An isoleucine on a helix of the target, an HNH endonuclease signature motif containing protein, lay at the heart of the site covered by a nanobody. Together with a nearby methionine, it formed a hydrophobic patch among charged and polar side chains. All structures and binding changes described here were predicted by computer, and none was observed in an experiment.

Target sequence: MSKKEIRQQFRNSVFKRDNFTCQVCHTQQPEELLDAHHITDRNEMPNGGYVAENGITVCKGSCHMKVEKFHISEGKEWEPNLHPDDLYKRIGSNKELAIQKSEAL

Starting nanobody sequence: ELQLVESGGGLVQAGGSLTVSCAASGFTDDDYMEHWSRQAPGKERELVASIDEDGNTTYADTVKGRFTISRDNAKNTLYLQMNSLKPEDTAMYYCARYDKEDDGEVYWGQGTQVTVSG

Predicted complex (target, then binder):
Amino acid sequence: MSKKEIRQQFRNSVFKRDNFTCQVCHTQQPEELLDAHHITDRNEMPNGGYVAENGITVCKGSCHMKVEKFHISEGKEWEPNLHPDDLYKRIGSNKELAIQKSEAL
Amino acid sequence: ELQLVESGGGLVQAGGSLTVSCAASGFTDDDYMEHWSRQAPGKERELVASIDEDGNTTYADTVKGRFTISRDNAKNTLYLQMNSLKPEDTAMYYCARYDKEDDGEVYWGQGTQVTVSG
């Protein structure tokens, strides 16, 4: 399976779970306007963490930039209520579960 | 081969303006963020401004209204226009690029020093 196919399956699973609704602004969007954000970054997860338990639906642009603040600051900064712990809670997951699911990839 | 090179730093008087640039080469990712961070002596590095591939921007509260991040896609160059500079803006300014899709690595430049006197 190509990396492109793995990413698409990840996006499909995340968007379907979230009913194509941004989990930051709570607006439903067409798939073209959505991203599947990795809550724990790919280089910190077994097999890159392409499991729905590690993904959250966000609007492209502003909402995605807000959740990425944690990653681009290397864990030092985040928007209120948008820490990875908050994001996991929002989707009914946690880092340990996401790791376990990622190991089965 | 992946390279970020900052330039344009220097000494400027308080109230003055300065633009720093970051030339990127070797990057092929389509979904990315670029940002400027700064580190003053004795302080943690802090995020200053960021921009994504579509031109959406964010700013730290301490620089809003004074700094503008922008990108020239033809030159593959990131800019930070800094106006109304204050002594507290004195820092080493780093550009960085983050791939949102593939490896999740943050790639850093070497930094350019901005010193605001007065």

Residues are numbered sequentially along each chain, not by an antibody scheme. In the starting nanobody, Met33, His35, Leu47 and Tyr98 surrounded target Ile72, CDR2 rested on target Met65, and the CDR3 backbone hydrogen-bonded to target Arg42. Each mutant was made from and compared with the parent, meaning the best design up to that point.

The first mutant, Asp103→Thr in CDR3, had greatly reduced predicted binding. The aspartate had only grazed target Arg42 and Asn43, yet the threonine version could not be placed reliably on the target. Such slight contacts did not explain the loss.

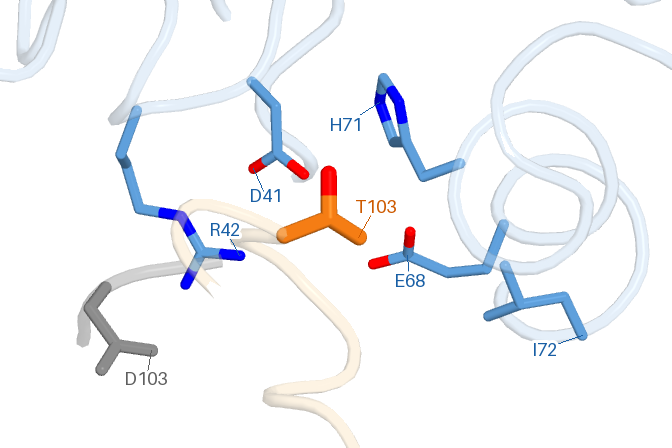
Asp103→Thr overlaid on the parent's pose near target Asp41, Arg42 and Glu68, with the old side chain gray, the new one orange and target residues blue. Dashes in these pictures mark polar contacts in a single prediction; the text follows the consensus of the predictions, so the two can differ.

Ser50→Asn with Thr57→Tyr, both in CDR2, was expected to reduce affinity sharply. Both original residues lightly touched target Met65, and the serine also reached target Ile72. No dependable binding mode emerged, perhaps because one or both larger side chains crowded the hydrophobic patch.

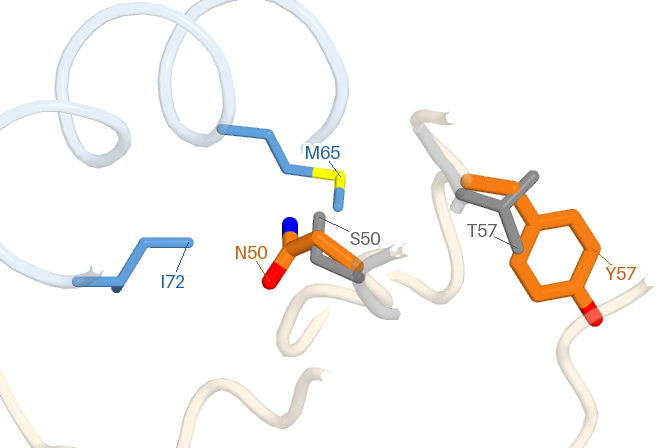
Ser50→Asn and Thr57→Tyr overlaid on the parent's pose, with target Met65 and Ile72.

In CDR1, His35→Pro was predicted to be very harmful. The histidine had packed against target Ile72, and without it the nanobody's position became uncertain. Proline lacks both the aromatic ring and a backbone NH, so it may have disturbed the local fold as well as the packing.

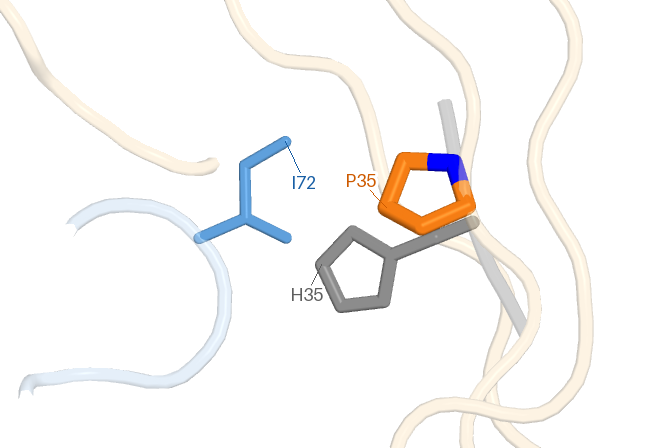
His35→Pro beside target Ile72.

With the CDR2 pair Ser50→Asp and Thr58→Ile, predicted binding fell steeply. The threonine had rested on target Met65, with the serine at the edge of target Met65 and Ile72. The mutant gave no convincing complex. A carboxylate is costly to bury beside nonpolar groups, though the isoleucine could also have been responsible.

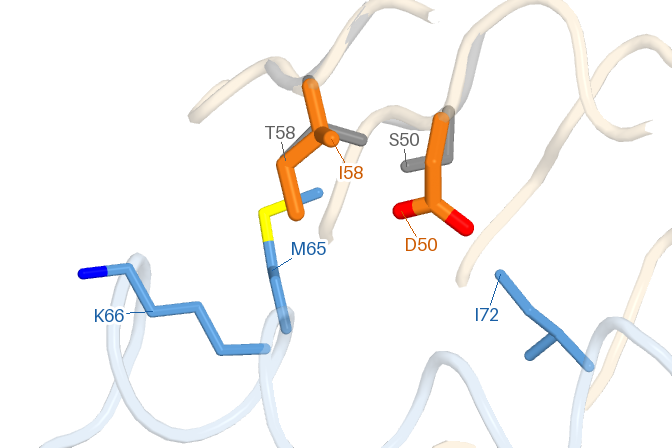
Ser50→Asp and Thr58→Ile overlaid on the parent's pose, with target Met65, Lys66 and Ile72.

Another CDR2 pair, Asp52→Val and Asn56→Ser, reduced predicted binding. Valine kept the aspartate's contact with target Met65 and added target Gly61, while binder residue 56 shifted from that glycine to target Ser62. Salt bridges appeared from binder Arg45 to target Glu74 and from binder Lys100 to target Asp35. However, binder Tyr98 and Asp99 lost their hydrogen bonds to target Arg42, as did binder Leu47 to target Glu77. The new charge pairs apparently did not repay those losses.

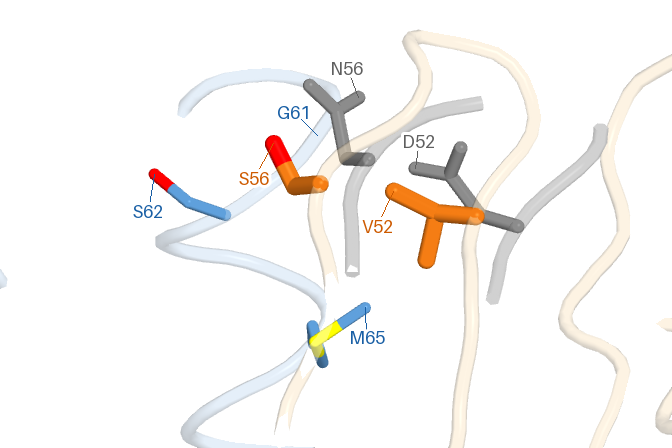
Asp52→Val and Asn56→Ser with target Gly61, Ser62 and Met65.

The CDR3 change Tyr98→Arg was predicted to be harmful. Tyrosine had hydrogen-bonded to target Asp41, Arg42 and Glu68 while lying against target His71 and Ile72. Arginine might seem a good partner for the acids, but it yielded no trustworthy placement, suggesting that this pocket suited an aromatic ring with a polar tip.

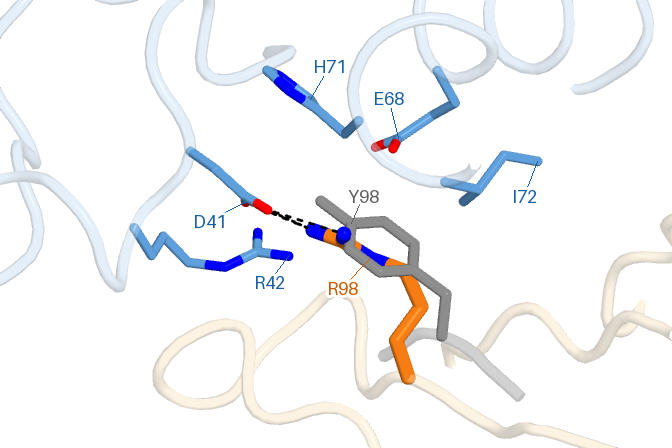
Tyr98→Arg among target Asp41, Arg42, Glu68, His71 and Ile72.

Combining Tyr98→Trp with Asp102→Arg strongly reduced predicted binding. Tryptophan added bulk and removed the tyrosine's hydroxyl, while arginine reversed a CDR3 charge that had formed a salt bridge with target Arg7. Either could account for the poorly defined complex.

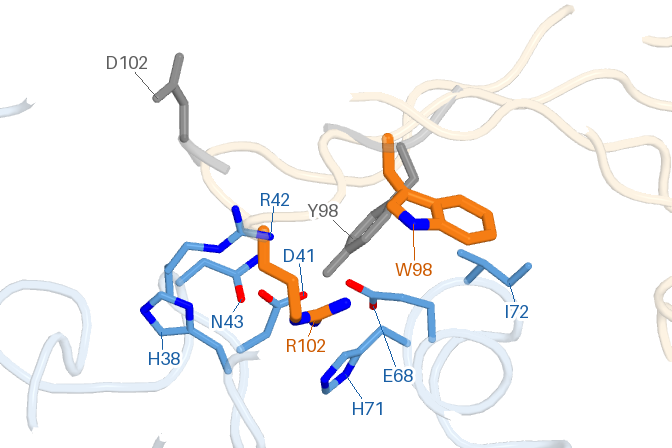
Tyr98→Trp and Asp102→Arg overlaid on the parent's pose, with target residues including Asp41, Arg42, Glu68 and Ile72.

Thr57→Ile together with Asp103→Thr was expected to lower affinity substantially. The old side chains had merely brushed the target, the threonine at Met65 and the aspartate at Arg42 and Asn43. The mutant had no reliable orientation, and since Asp103→Thr had behaved similarly alone, this showed only that the isoleucine offered no rescue.

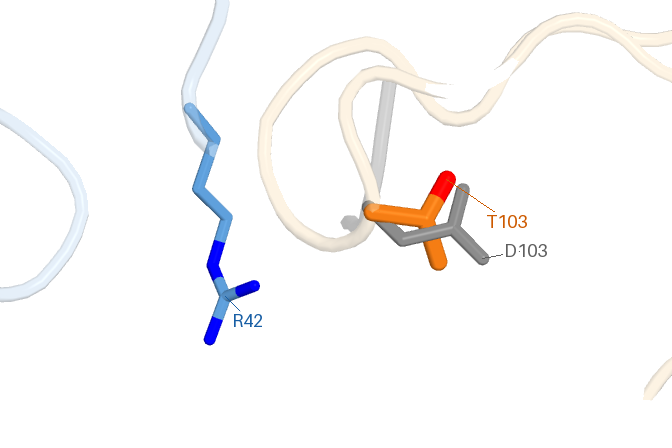
Asp103→Thr near target Arg42.

With Lys100→Tyr in CDR3, predicted binding was much reduced. The lysine had lain against target Glu68 and hydrogen-bonded through its backbone to target Arg42. Trading a flexible, positive chain beside an acid for a rigid ring may be why no clear binding mode remained.

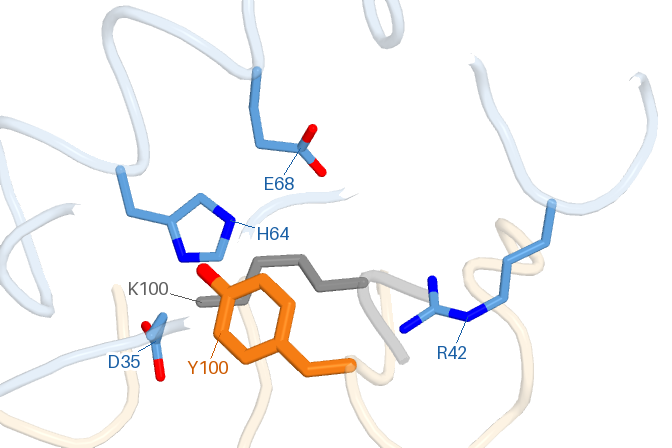
Lys100→Tyr with target Asp35, Arg42, His64 and Glu68.

Met33→Val plus Asp52→Tyr was predicted to do considerable harm. The CDR1 methionine had spanned target Met65, Glu68 and Ile72, and the aspartate had also leaned on target Met65. The mutant could not be positioned with confidence. Valine may have been too short, or tyrosine too large.

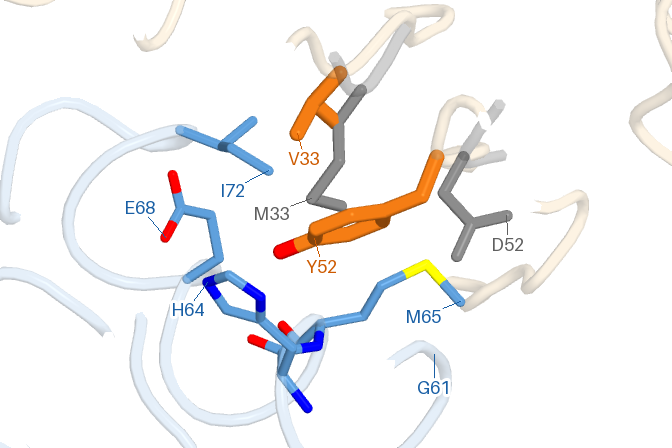
Met33→Val and Asp52→Tyr with target Gly61, His64, Met65, Glu68 and Ile72.

On its own, Asp52→Val greatly reduced predicted binding. The aspartate's packing on target Met65 gave way to an uncertain complex, so a hydrophobic neighbour was no guarantee that a hydrophobic replacement would fit. The loss had been milder alongside Asn56→Ser, hinting that the smaller serine helped the loop accommodate valine.

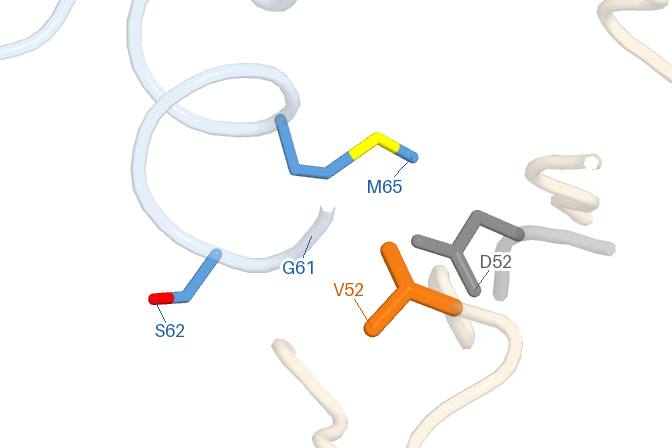
Asp52→Val beside target Gly61, Ser62 and Met65.

For Met33→Leu with Asp99→Glu, a large drop in affinity was expected. The methionine had covered the hydrophobic patch, and the CDR3 aspartate's backbone had bonded to target Arg42. Both changes preserved chemical character, yet no credible placement survived, which suggested that shape or length mattered at one or both positions.

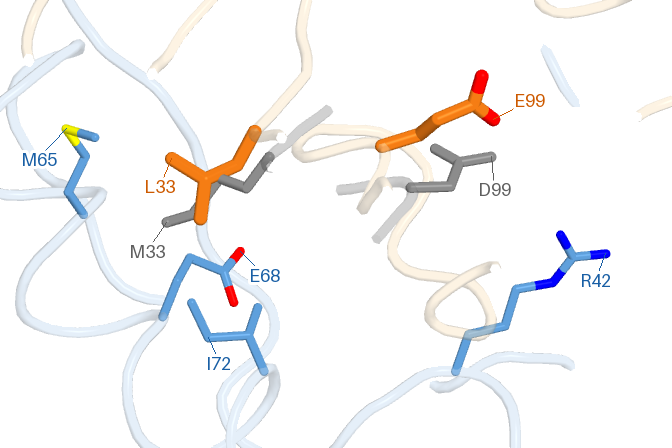
Met33→Leu and Asp99→Glu with target Arg42, Met65, Glu68 and Ile72.

Gly104→Ala in CDR3 was predicted to be highly harmful. Glycine had only skimmed target Asp41, Arg42 and Asn43, but an added methyl group left the complex ill defined. The loop may have needed a backbone shape or a close approach that glycine allows most easily.

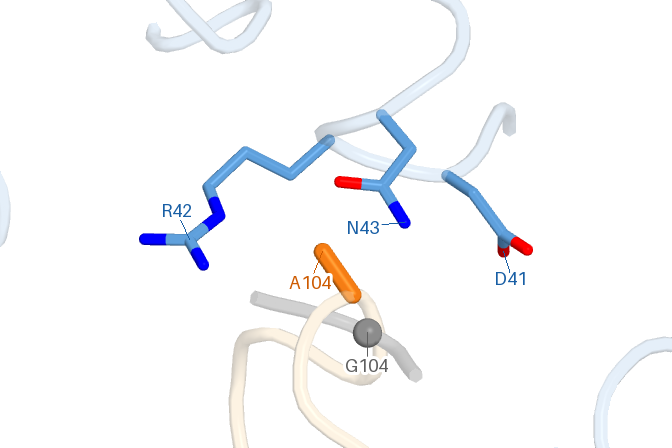
Gly104→Ala next to target Asp41, Arg42 and Asn43.

Pairing Asp52→Glu with Asp99→Asn reduced predicted binding severely. The first change lengthened the side chain resting on target Met65, and the second removed the charge from a residue whose backbone held target Arg42. The nanobody found no settled position, and the effects of the two changes could not be separated.

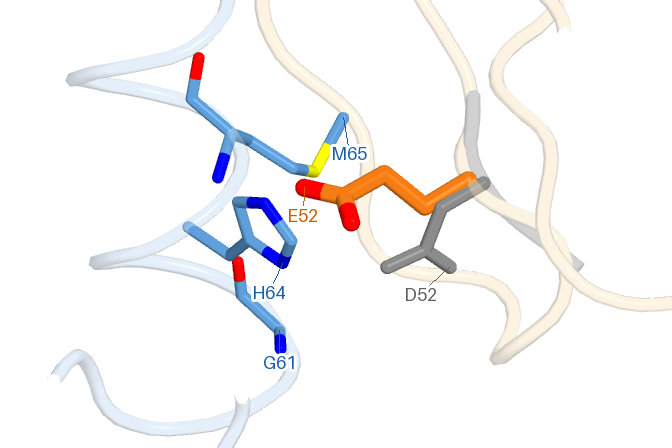
Asp52→Glu overlaid on the parent's pose, with target Gly61, His64 and Met65.

Glu105→Arg in CDR3 greatly improved predicted binding. Both side chains made only glancing contact with target Asn43, so the direct contacts did not explain the gain. Elsewhere, binder Val106 settled onto target Ile72 and Glu74, and binder Glu101 no longer sat near the like charge of target Asp35. That glutamate's backbone bond to target Tyr50 disappeared, as did the salt bridge from binder Glu44 to target Lys76. Reversing a charge in this very acidic loop may have eased repulsion and let it sit better. This mutant became the parent.

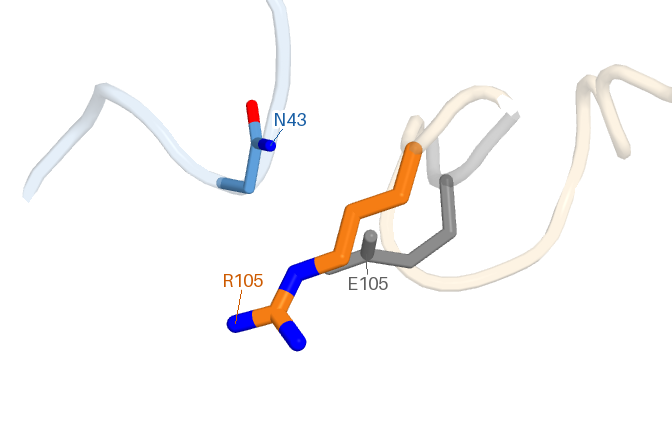
Glu105→Arg beside target Asn43.

Met33→Ile with Asp103→Thr was expected to enhance affinity. Isoleucine covered target Met65, Glu68 and Ile72, as methionine had. In this parent the aspartate made a backbone-to-backbone hydrogen bond with target Asn43, whereas threonine only grazed target Arg42 and Asn43. Binder Asp31 gained a salt bridge to target Arg7, and a backbone bond to target Arg42 passed from binder Lys100 to Glu101, while binder Tyr98 lost its bond to target Arg42 and its packing against target Glu68. The same threonine had been predicted to harm the starting nanobody, so its effect probably depended on binder Arg105, Ile33 or both. Neither change could take sole credit, and both were carried into the new parent.

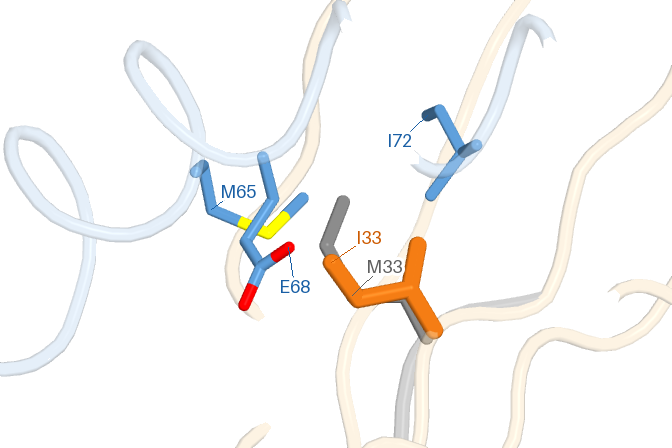
Met33→Ile with target Met65, Glu68 and Ile72.

The CDR3 pair Asp102→Glu and Gly104→Tyr was predicted to be very harmful. The aspartate's backbone had bonded to target Arg42, but glutamate made no lasting contact. Tyrosine kept the glycine's backbone bond to target Asn43 and added packing against target Arg42 and Asn43. Meanwhile, binder Asp31 lost its salt bridge to target Arg7, and hydrogen bonds from binder Tyr98 to target His71 and from binder Glu101 to target Arg42 vanished. The ring may have won its local contacts by displacing the rest of the loop.

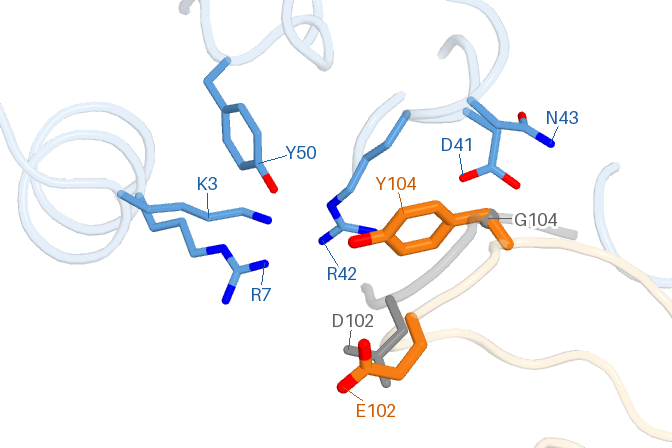
Asp102→Glu and Gly104→Tyr with target residues including Arg7, Asp41, Arg42 and Asn43.

With Ile33→Met and Thr103→Ser, predicted binding was reduced. The restored methionine touched the same target residues as isoleucine, and serine, like threonine, stayed at the fringe of target Arg42 and Asn43. A backbone bond to target Arg42 moved from binder Asp102 to Lys100. These similar contacts left the loss largely unexplained, although both changes removed a β-branched side chain that may have steadied the local structure.

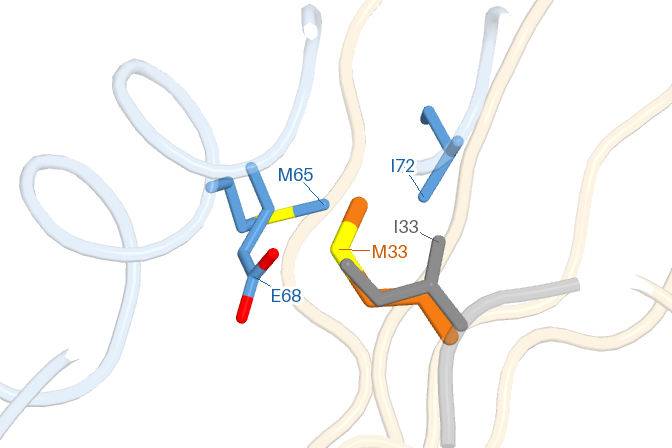
Ile33→Met with target Met65, Glu68 and Ile72.

Thr58→Ile with Tyr98→Lys was expected to reduce affinity greatly. Isoleucine retained the contact with target Met65 and reached target Lys69. Lysine formed salt bridges with target Asp41 and Glu68, but it sat near the positive charge of target Arg42 and gave up the tyrosine's packing against target Asp41, His71 and Ile72. Binder Asp31 switched from target Arg7 to Lys60, and binder Glu44 and Arg45 engaged target Lys76. Binder His35 lost its bond to the backbone of target Ile72, and binder Leu47 left target Lys69. As with arginine, a positive charge seemed a poor substitute for the tyrosine ring, though the isoleucine may have shared the blame.

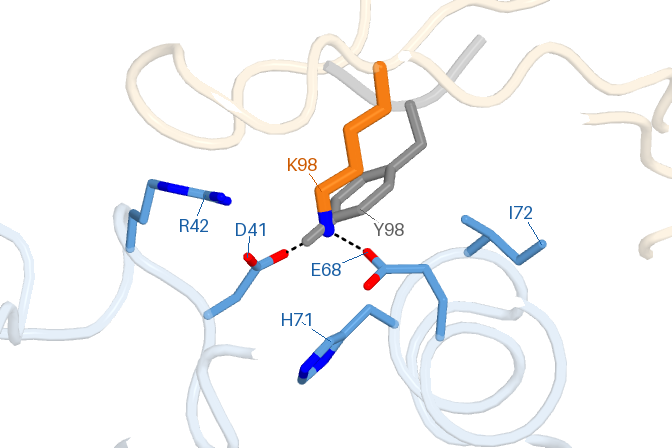
Tyr98→Lys among target Asp41, Arg42, Glu68, His71 and Ile72.

The best design overall carried Met33→Ile, Asp103→Thr and Glu105→Arg. Its predicted binding was greatly improved over the start, and its interface was modelled with confidence.

Final nanobody sequence: ELQLVESGGGLVQAGGSLTVSCAASGFTDDDYIEHWSRQAPGKERELVASIDEDGNTTYADTVKGRFTISRDNAKNTLYLQMNSLKPEDTAMYYCARYDKEDTGRVYWGQGTQVTVSG

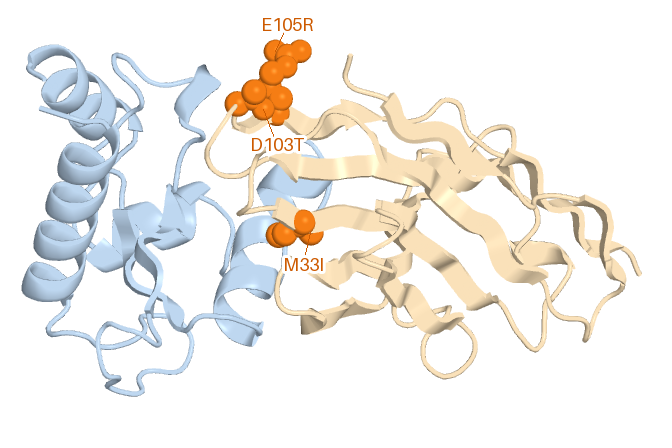
The whole final complex, with the target pale blue, the nanobody pale orange and the side chains of binder Ile33, Thr103 and Arg105 as orange spheres.

The predictions favored a binder that enclosed target Ile72 with Ile33, His35, Leu47, Tyr98 and Val106. Position 33 suited a medium-sized hydrophobic side chain that also reached target Met65, and position 98 suited tyrosine, which combined ring packing with hydrogen bonds to target Asp41 and His71. In CDR2, the compact polar residues Asp52, Asn56 and Thr58 were preferred against target Gly61 and Met65. CDR3 held target Arg42 and Asn43 through its backbone, and fared best with glycine at 104 and arginine rather than glutamate at 105, while threonine at 103 was favored only alongside Ile33 and Arg105. At the rim, binder Asp31 paired with target Arg7, and binder Trp108 met target Glu74. The predictions argued against extra bulk in CDR2, proline at 35, a positive charge at 98, tyrosine at 100, and new salt bridges gained at the expense of the central packing and hydrogen bonds.